The starting design was a 77-residue minibinder with three helices, set against a DUF488 family protein from Eubacteriales.

Target sequence, possibly one domain of the full protein: MKNKISGKVYTASVSRIKELAEFCAEIWLITRAGKDIAGTIRVRGLSPGPALYQDYLEKWKDADPERWWPQYQARFKEELKQPEKRAALHRLWLLLREGKNVALVCFCPDYRYCHRTIVGDLLREKGVAVEEMSPLADRKERKSGEFFIQEAFNFGL

Starting design: SVPLSPVNLQLLKEYEEQFGGGSPAWELFYRFLLVMEQADQEEDEEKVQALEQEKEQLNEQLAQEEEEQEQQQQAAA

Modelled complex:
Amino acid sequence: MKNKISGKVYTASVSRIKELAEFCAEIWLITRAGKDIAGTIRVRGLSPGPALYQDYLEKWKDADPERWWPQYQARFKEELKQPEKRAALHRLWLLLREGKNVALVCFCPDYRYCHRTIVGDLLREKGVAVEEMSPLADRKERKSGEFFIQEAFNFGL
Amino acid sequence: SVPLSPVNLQLLKEYEEQFGGGSPAWELFYRFLLVMEQADQEEDEEKVQALEQEKEQLNEQLAQEEEEQEQQQQAAA
């Protein structure tokens, strides 16, 4: 019998954790560094690997993301083929197969240049319903008073 | 027995279906899951760094072992 996916994934910043807790069975903190956050489960397996993270910190965080994002994205997609990341994705898949909603959260101010979106896009390709919770992704609600979070966080990846 | 979370026990079970229980890949994956759970729960930065280094080594060994076992399975066909 083939397993159907009925759980939904939400991608978001950590600022949305209390809201996500109302309808997500698990909230995964997919950052490599930083303090643990109550209500989340740290899953470093879905964060950028140490080498990619180091390059981000040293070379790219202060530069125009249009210049570095294609390389970051390509490298992160290659990391997704490693056993560690495949195991983390399989673990997520098991929860979704049980009908559980799971949130993937990080500190990135702009979801367009964030590994959570790379993971979200992969899951969408596999037929999983994925919703990004950033006000920037909902242009109508961006105008309704949601704070503009591009400057709200330093990257704590 | 060794304490893995229920979801990681299920991962191990499904891995076993693909690579065989007790195989070299299975043994490495089991050790990998133990280290991964420990690293993800640890807050002490020095301990995290050590556990992550061990996890990276297991990740590399596991990738190699998976490739070797898949080649053996294909050669046996």

Every structure and binding outcome here was a prediction, with no experimental measurement behind it.

Binder helix 1 lay against a target helix bearing H90, R91, L94 and R97. Helix 2 reached from target E84 and A87 to the loop residue R44. Helix 3 covered target P83 and formed salt bridges with target R32, E84 and R86. Each candidate was made from, and compared with, the parent sequence, meaning the best design up to that point.

## Candidate 1: E52D

E52D shortened a helix 3 glutamate that formed a salt bridge with target R32, rested against target R44 and lay near the like-charged target E84. For predicted binding, the substitution was harmful. The candidate could not be placed reliably on the target, perhaps because aspartate kept the charge but lacked the reach.

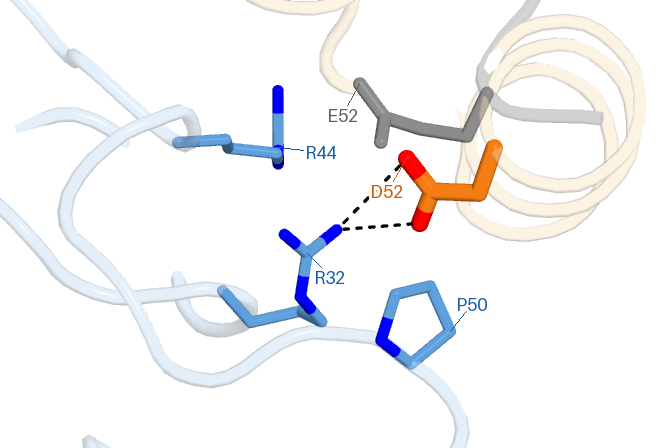
E52D, with the old side chain in gray, the new one in orange, and target R32, R44 and P50 in blue. These views use one predicted model apiece and draw its polar contacts as dashes; the description keeps to bonds found in a majority of the models.

## Candidate 2: E14T

E14T replaced a helix 1 glutamate that lay against target H90, hydrogen-bonded to it and paired with target R97. Computed affinity decreased sharply relative to the parent sequence. No dependable binding arrangement emerged. Short, neutral threonine probably could neither maintain those polar links nor offer much packing in exchange.

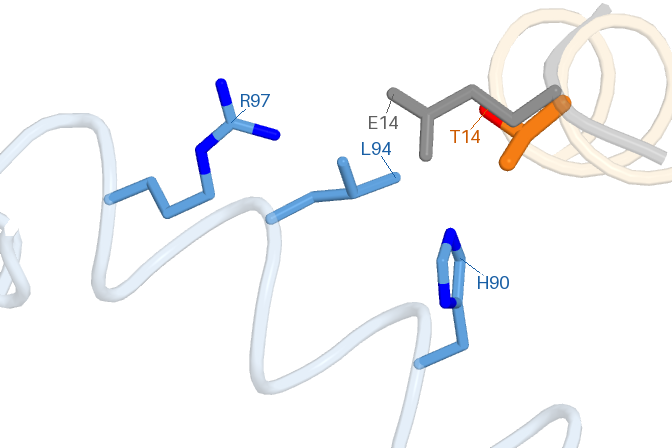
E14T beside target H90, L94 and R97.

## Candidate 3: V7I

V7I enlarged a helix 1 valine that touched target R91. Predicted binding improved, and the candidate became the parent sequence. Isoleucine kept that contact and also reached target L94, suggesting that its extra carbon covered more nonpolar surface on the target helix.

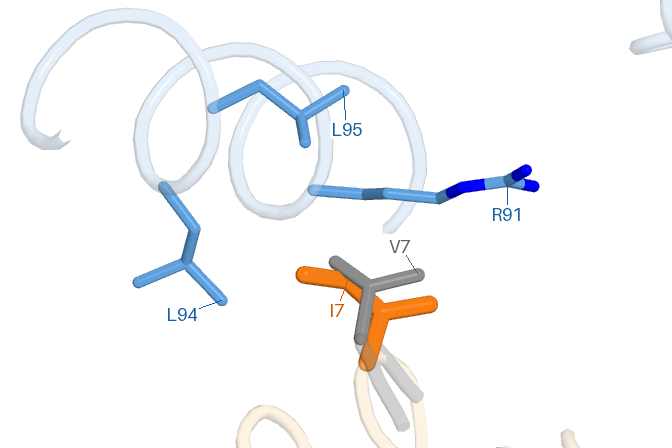
V7I beside target R91, L94 and L95.

## Candidate 4: A39N

A39N changed a helix 2 alanine whose backbone hydrogen-bonded to target R44. In the prediction, the candidate seemed to bind far less strongly than the parent sequence. Its placement was uncertain, and since the original bond did not involve the binder's side chain, the contacts gave no clear explanation.

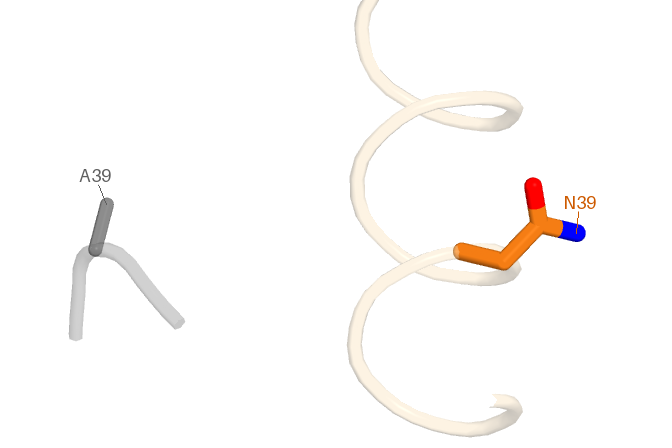
A39N laid onto the parent sequence's pose, with no target residue close enough to draw.

## Candidate 5: F32Y, E42Q and E52D

F32Y added a hydroxyl to the helix 2 ring lying on target E84, E42Q neutralized a loop residue that grazed target R44, and E52D shortened the partner of target R32. Together they were very harmful to predicted binding. No convincing complex formed in the model. E52D had already hurt alone, but the shares of the other two could not be separated.

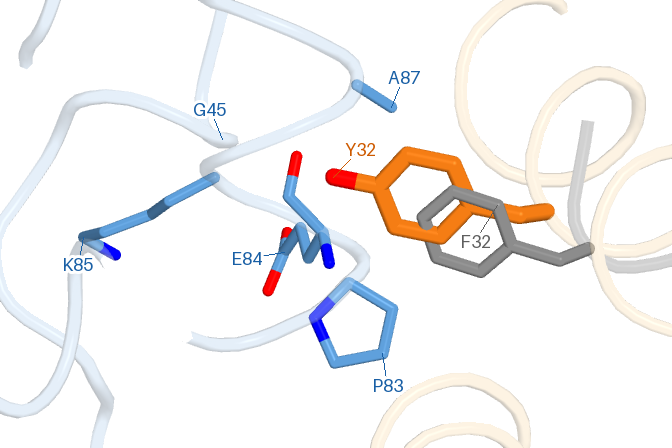
F32Y laid onto the parent sequence's pose, near target P83, E84 and A87.

## Candidate 6: F29A, V48W and E66L

F29A removed a helix 2 ring that rested on target A87. In helix 3, V48W enlarged a residue that brushed target R44, and E66L removed the acid paired with target R86. Expected affinity fell steeply. The binding geometry was unresolved, and lost packing, added bulk and a missing salt bridge were all plausible causes.

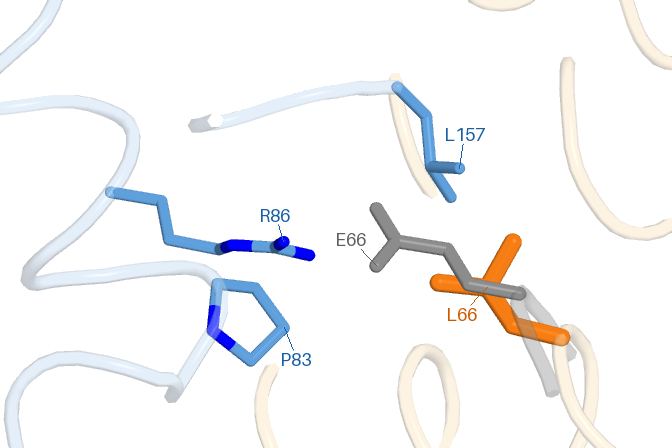
E66L beside target P83, R86 and L157.

## Candidate 7: E14L, D40E and E43K

E14L replaced the helix 1 partner of target H90 and R97. D40E lengthened a helix 2 aspartate that held target R44 by both backbone and side chain, and E43K reversed a loop charge next to target D36. Predicted binding was essentially unaffected, and the parent sequence was retained.

Binder L14 now lay on target L94, binder E40 paired with target R91, and binder K43 had no steady partner. Target R44 lost its hydrogen bond to binder A39 but gained a salt bridge with binder E52. The new contacts and the relief of charge repulsion may have offset the losses.

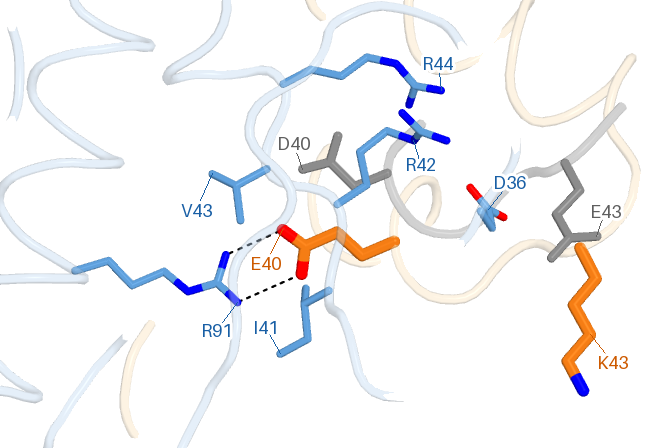
D40E and E43K near target D36, R42, R44 and R91.

## Candidate 8: E52D

E52D returned alone, now in a binder carrying I7, where the glutamate still met target R32 and R44. The modelled candidate appeared to bind much less strongly than the parent sequence. It again had no trustworthy placement, consistent with a need for glutamate's length.

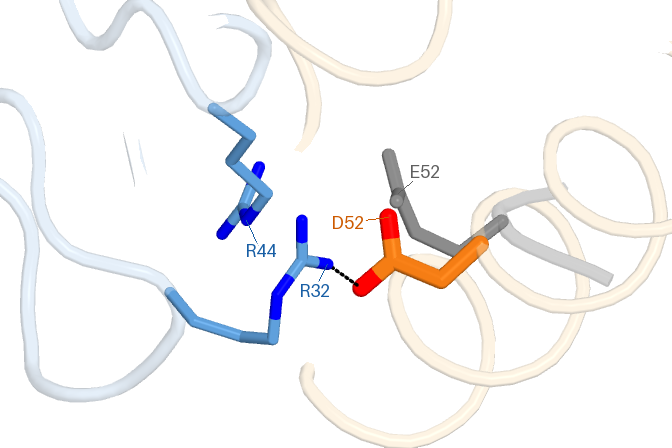
E52D beside target R32 and R44.

## Candidate 9: L11V

L11V trimmed a helix 1 leucine that sat against target H90, R91 and L94. For predicted binding, the substitution was highly beneficial, and it joined V7I in the parent sequence. Valine still touched target H90 and R91 but no longer reached L94. The smaller side chain may have let the helices settle together more comfortably, though the contacts alone did not explain so large a gain.

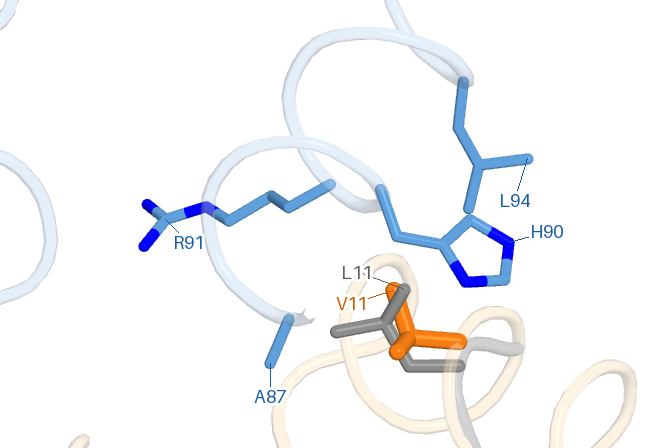
L11V beside target A87, H90, R91 and L94.

## Candidate 10: D40N

D40N neutralized the helix 2 aspartate that touched target R42 and held target R44 through a salt bridge and a hydrogen bond to its backbone. Computed affinity decreased greatly. Asparagine only skimmed target R42. The bond from binder A39 to target R44 also disappeared, as did the bridge from binder E52 to target R32, so the acid probably helped position this whole region against the target's arginines.

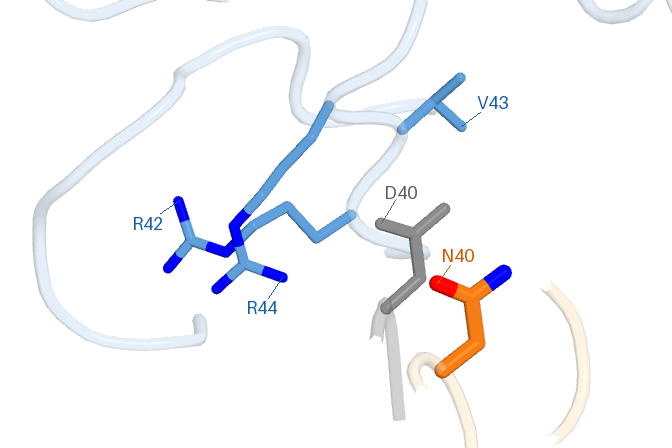
D40N beside target R42, V43 and R44.

## Candidate 11: A39N

A39N was repeated with V11 in place, the alanine's backbone still bonding to target R44. Predicted binding suffered badly. The complex was too uncertain to show why, although the larger, polar side chain may have fitted poorly among the binder residues then present.

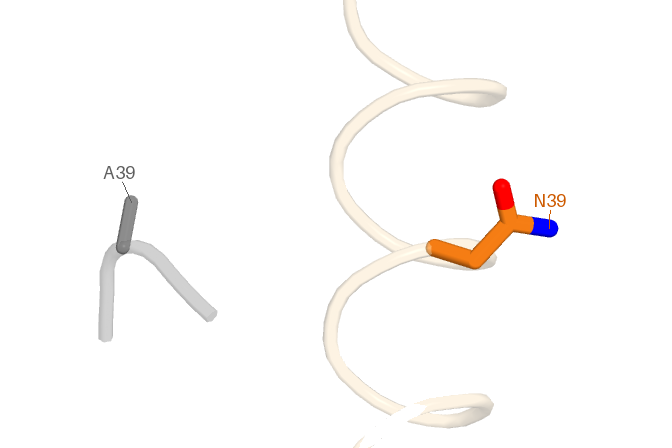
A39N superimposed on the parent sequence's pose, with no target residue near enough to show.

## Candidate 12: K55R, E56D and A63S

In helix 3, K55R altered the salt-bridge partner of target E84, E56D shortened a residue grazing target P50, and A63S added a hydroxyl against target P83. The candidate was predicted to bind far less strongly than the parent sequence.

Binder R55 kept the bridge but lay close to the like-charged target R32. Binder D56 had no steady contact, and S63 scarcely reached target P83. Binder E52 also came away from target R44, and binder N59 lost a hydrogen bond to target Q82. Several small disturbances may have added up, with no single substitution clearly responsible.

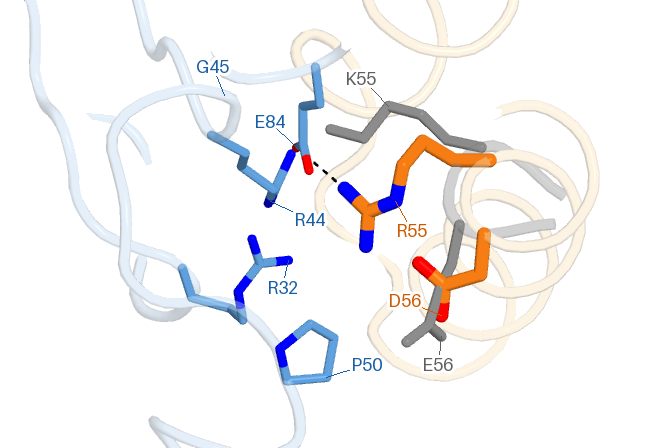
K55R and E56D near target R32, R44, P50 and E84.

## Candidate 13: F19Y

F19Y added a hydroxyl to a helix 1 ring that had no steady contact with the target. For predicted binding it was inconsequential, and it was not carried forward. Tyrosine found no partner either, as expected of a position outside the interface.

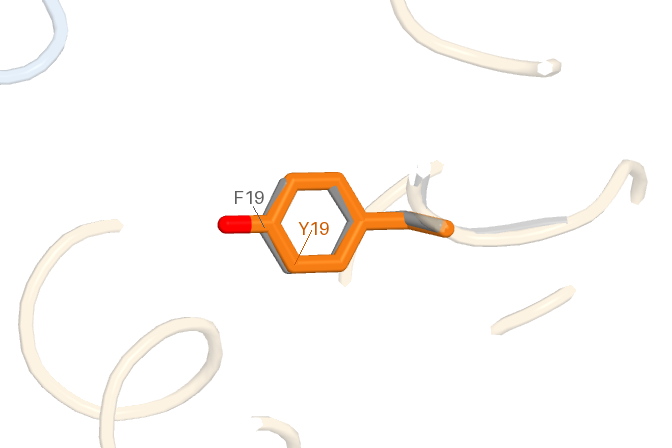
F19Y, with no target residue close enough to draw.

## Candidate 14: L62A

L62A cut back a helix 3 leucine lying on target P83. Modelled affinity decreased relative to the parent sequence. Alanine still touched the proline, binder F29 joined it there, and binder E56 reached target P50, while binder K55 came near the positive target R32. The added packing apparently did not make up for leucine's larger nonpolar surface.

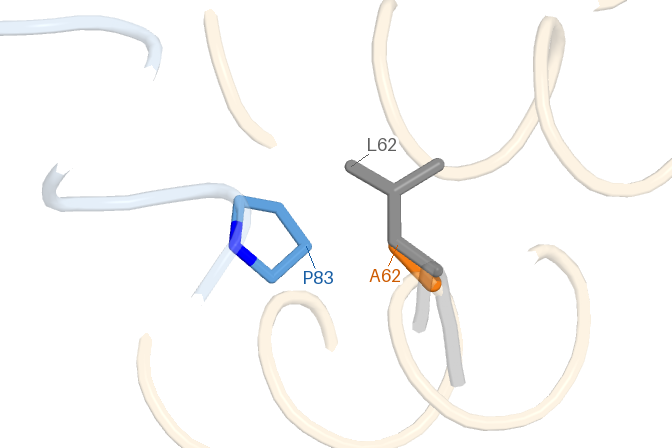
L62A beside target P83.

## Candidate 15: L62K

L62K put a charged side chain in place of the same leucine over target P83. Predicted binding suffered severely. No reliable complex emerged, possibly because a proline ring offers nothing to compensate a partly buried charge.

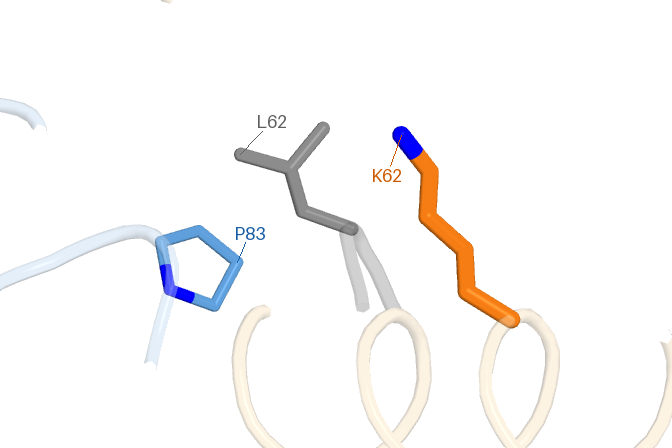
L62K laid onto the parent sequence's pose, beside target P83.

## Candidate 16: N8W, E14Y and A63K

In helix 1, N8W enlarged a residue grazing target R91, and E14Y replaced the partner of target H90 and R97. In helix 3, A63K lengthened a residue touching target P83. The modelled candidate seemed to bind much more weakly than the parent sequence.

Binder W8 lay on target A87 and R91, while binder Y14 met target H90 and W93 and hydrogen-bonded to R97. Binder K63 stayed on target P83, and helix 2 gained packing on target P83 and E84. The lost salt bridge to target R97 may have mattered, but the otherwise richer contacts did not explain the decline.

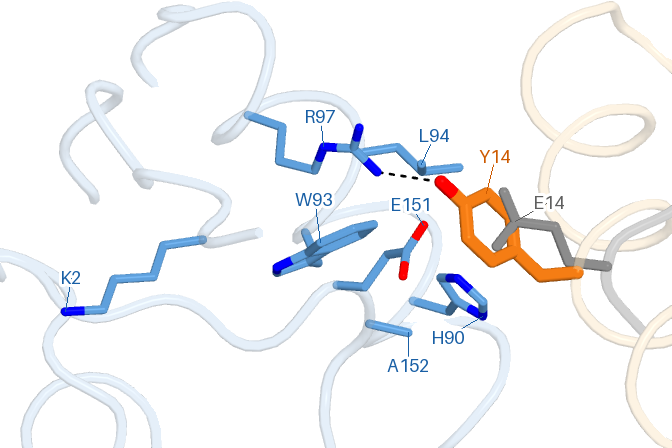
E14Y near target H90, W93, L94 and R97.

## Candidate 17: K55I

K55I exchanged the helix 3 lysine paired with target E84 for a nonpolar residue. This was harmful to predicted binding. Isoleucine still touched target E84 and helix 2 gained packing nearby, but binder E52 lost contact with target R44. The likely cost was leaving the target's carboxylate without its positive partner.

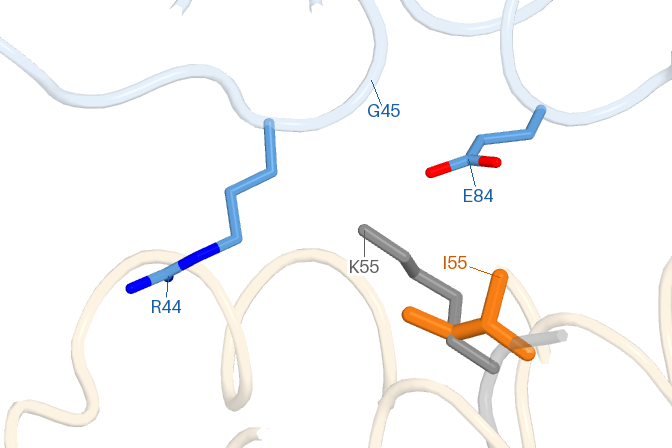
K55I beside target R44, G45 and E84.

## Candidate 18: A63G

A63G removed a helix 3 methyl group resting on target P83. Computed affinity was roughly maintained, and the parent sequence stayed unchanged. Glycine hardly touched the proline, suggesting that the methyl had contributed little.

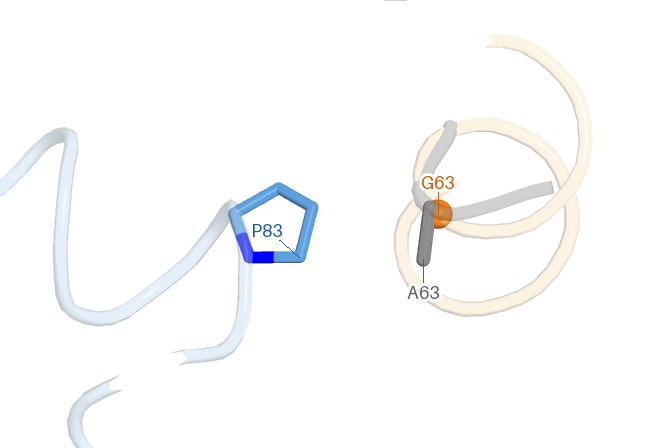
A63G beside target P83.

## Candidate 19: F32L, A39N and Q41R

In helix 2, F32L replaced the ring on target E84, A39N changed the residue whose backbone bonded to target R44, and Q41R altered one with no steady target contact. Predicted binding improved, and all three substitutions were kept.

Binder L32 touched target P83 as well as E84, and binder M36 settled onto target E84 and A87. Binder N39 kept the backbone bond to target R44 and binder E42 added another, while binder R41 had no steady partner. In exchange, target R44 lost its salt bridge with binder D40 and its packing with binder E52, and target Q82 lost its bond to binder N59. Leucine may have let helix 2 reseat, but no substitution could be credited individually. Since A39N had twice been very harmful alone, its effect apparently depended on its companions.

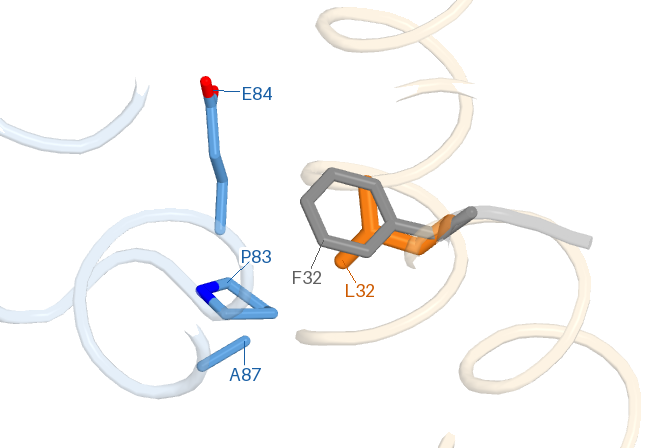
F32L beside target P83, E84 and A87.

## The final design and what the target favored

Candidate 19 was the best overall. It carried V7I, L11V, F32L, A39N and Q41R, had a confidently modelled interface, and was predicted to bind far better than the starting design.

Final sequence: SVPLSPINLQVLKEYEEQFGGGSPAWELFYRLLLVMEQNDREEDEEKVQALEQEKEQLNEQLAQEEEEQEQQQQAAA

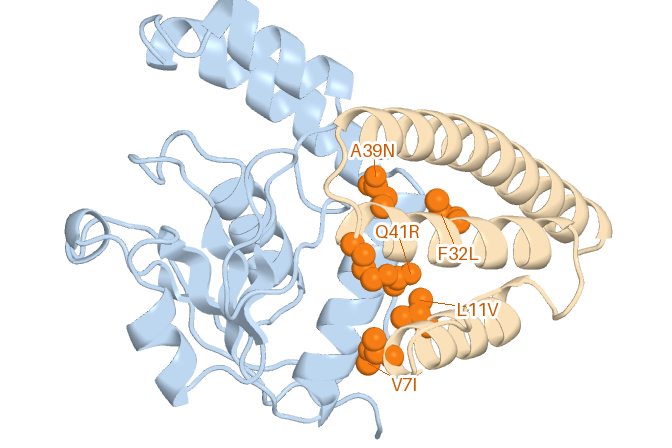
The whole final complex, with the target in pale blue, the binder in pale orange and the side chains that differ from the start as orange spheres.

Against target H90, R91 and L94, the predictions favored closely sized aliphatic side chains: isoleucine at binder position 7 and valine at 11. Around target P83, E84 and A87, they favored leucine at binder position 62, accompanied in the best design by the nonpolar F29, L32 and M36. Binder positions 19 and 63 each tolerated a small change.

Around this packing, the predictions favored complementary charges: binder E14 at target H90 and R97, binder D40 at the target's R42 to R44 loop, binder E52 at target R32, and binder K55 at target E84. Binder E66 also paired with target R86, though it was never tested alone.

The changes to avoid, by these predictions, were shortening binder E52, neutralizing D40 or K55, putting threonine at 14, shrinking or charging L62, and introducing N39 by itself. Both combinations containing a new tryptophan also fared poorly. Side chains of suitable length and charge were favored over those that merely touched more of the target.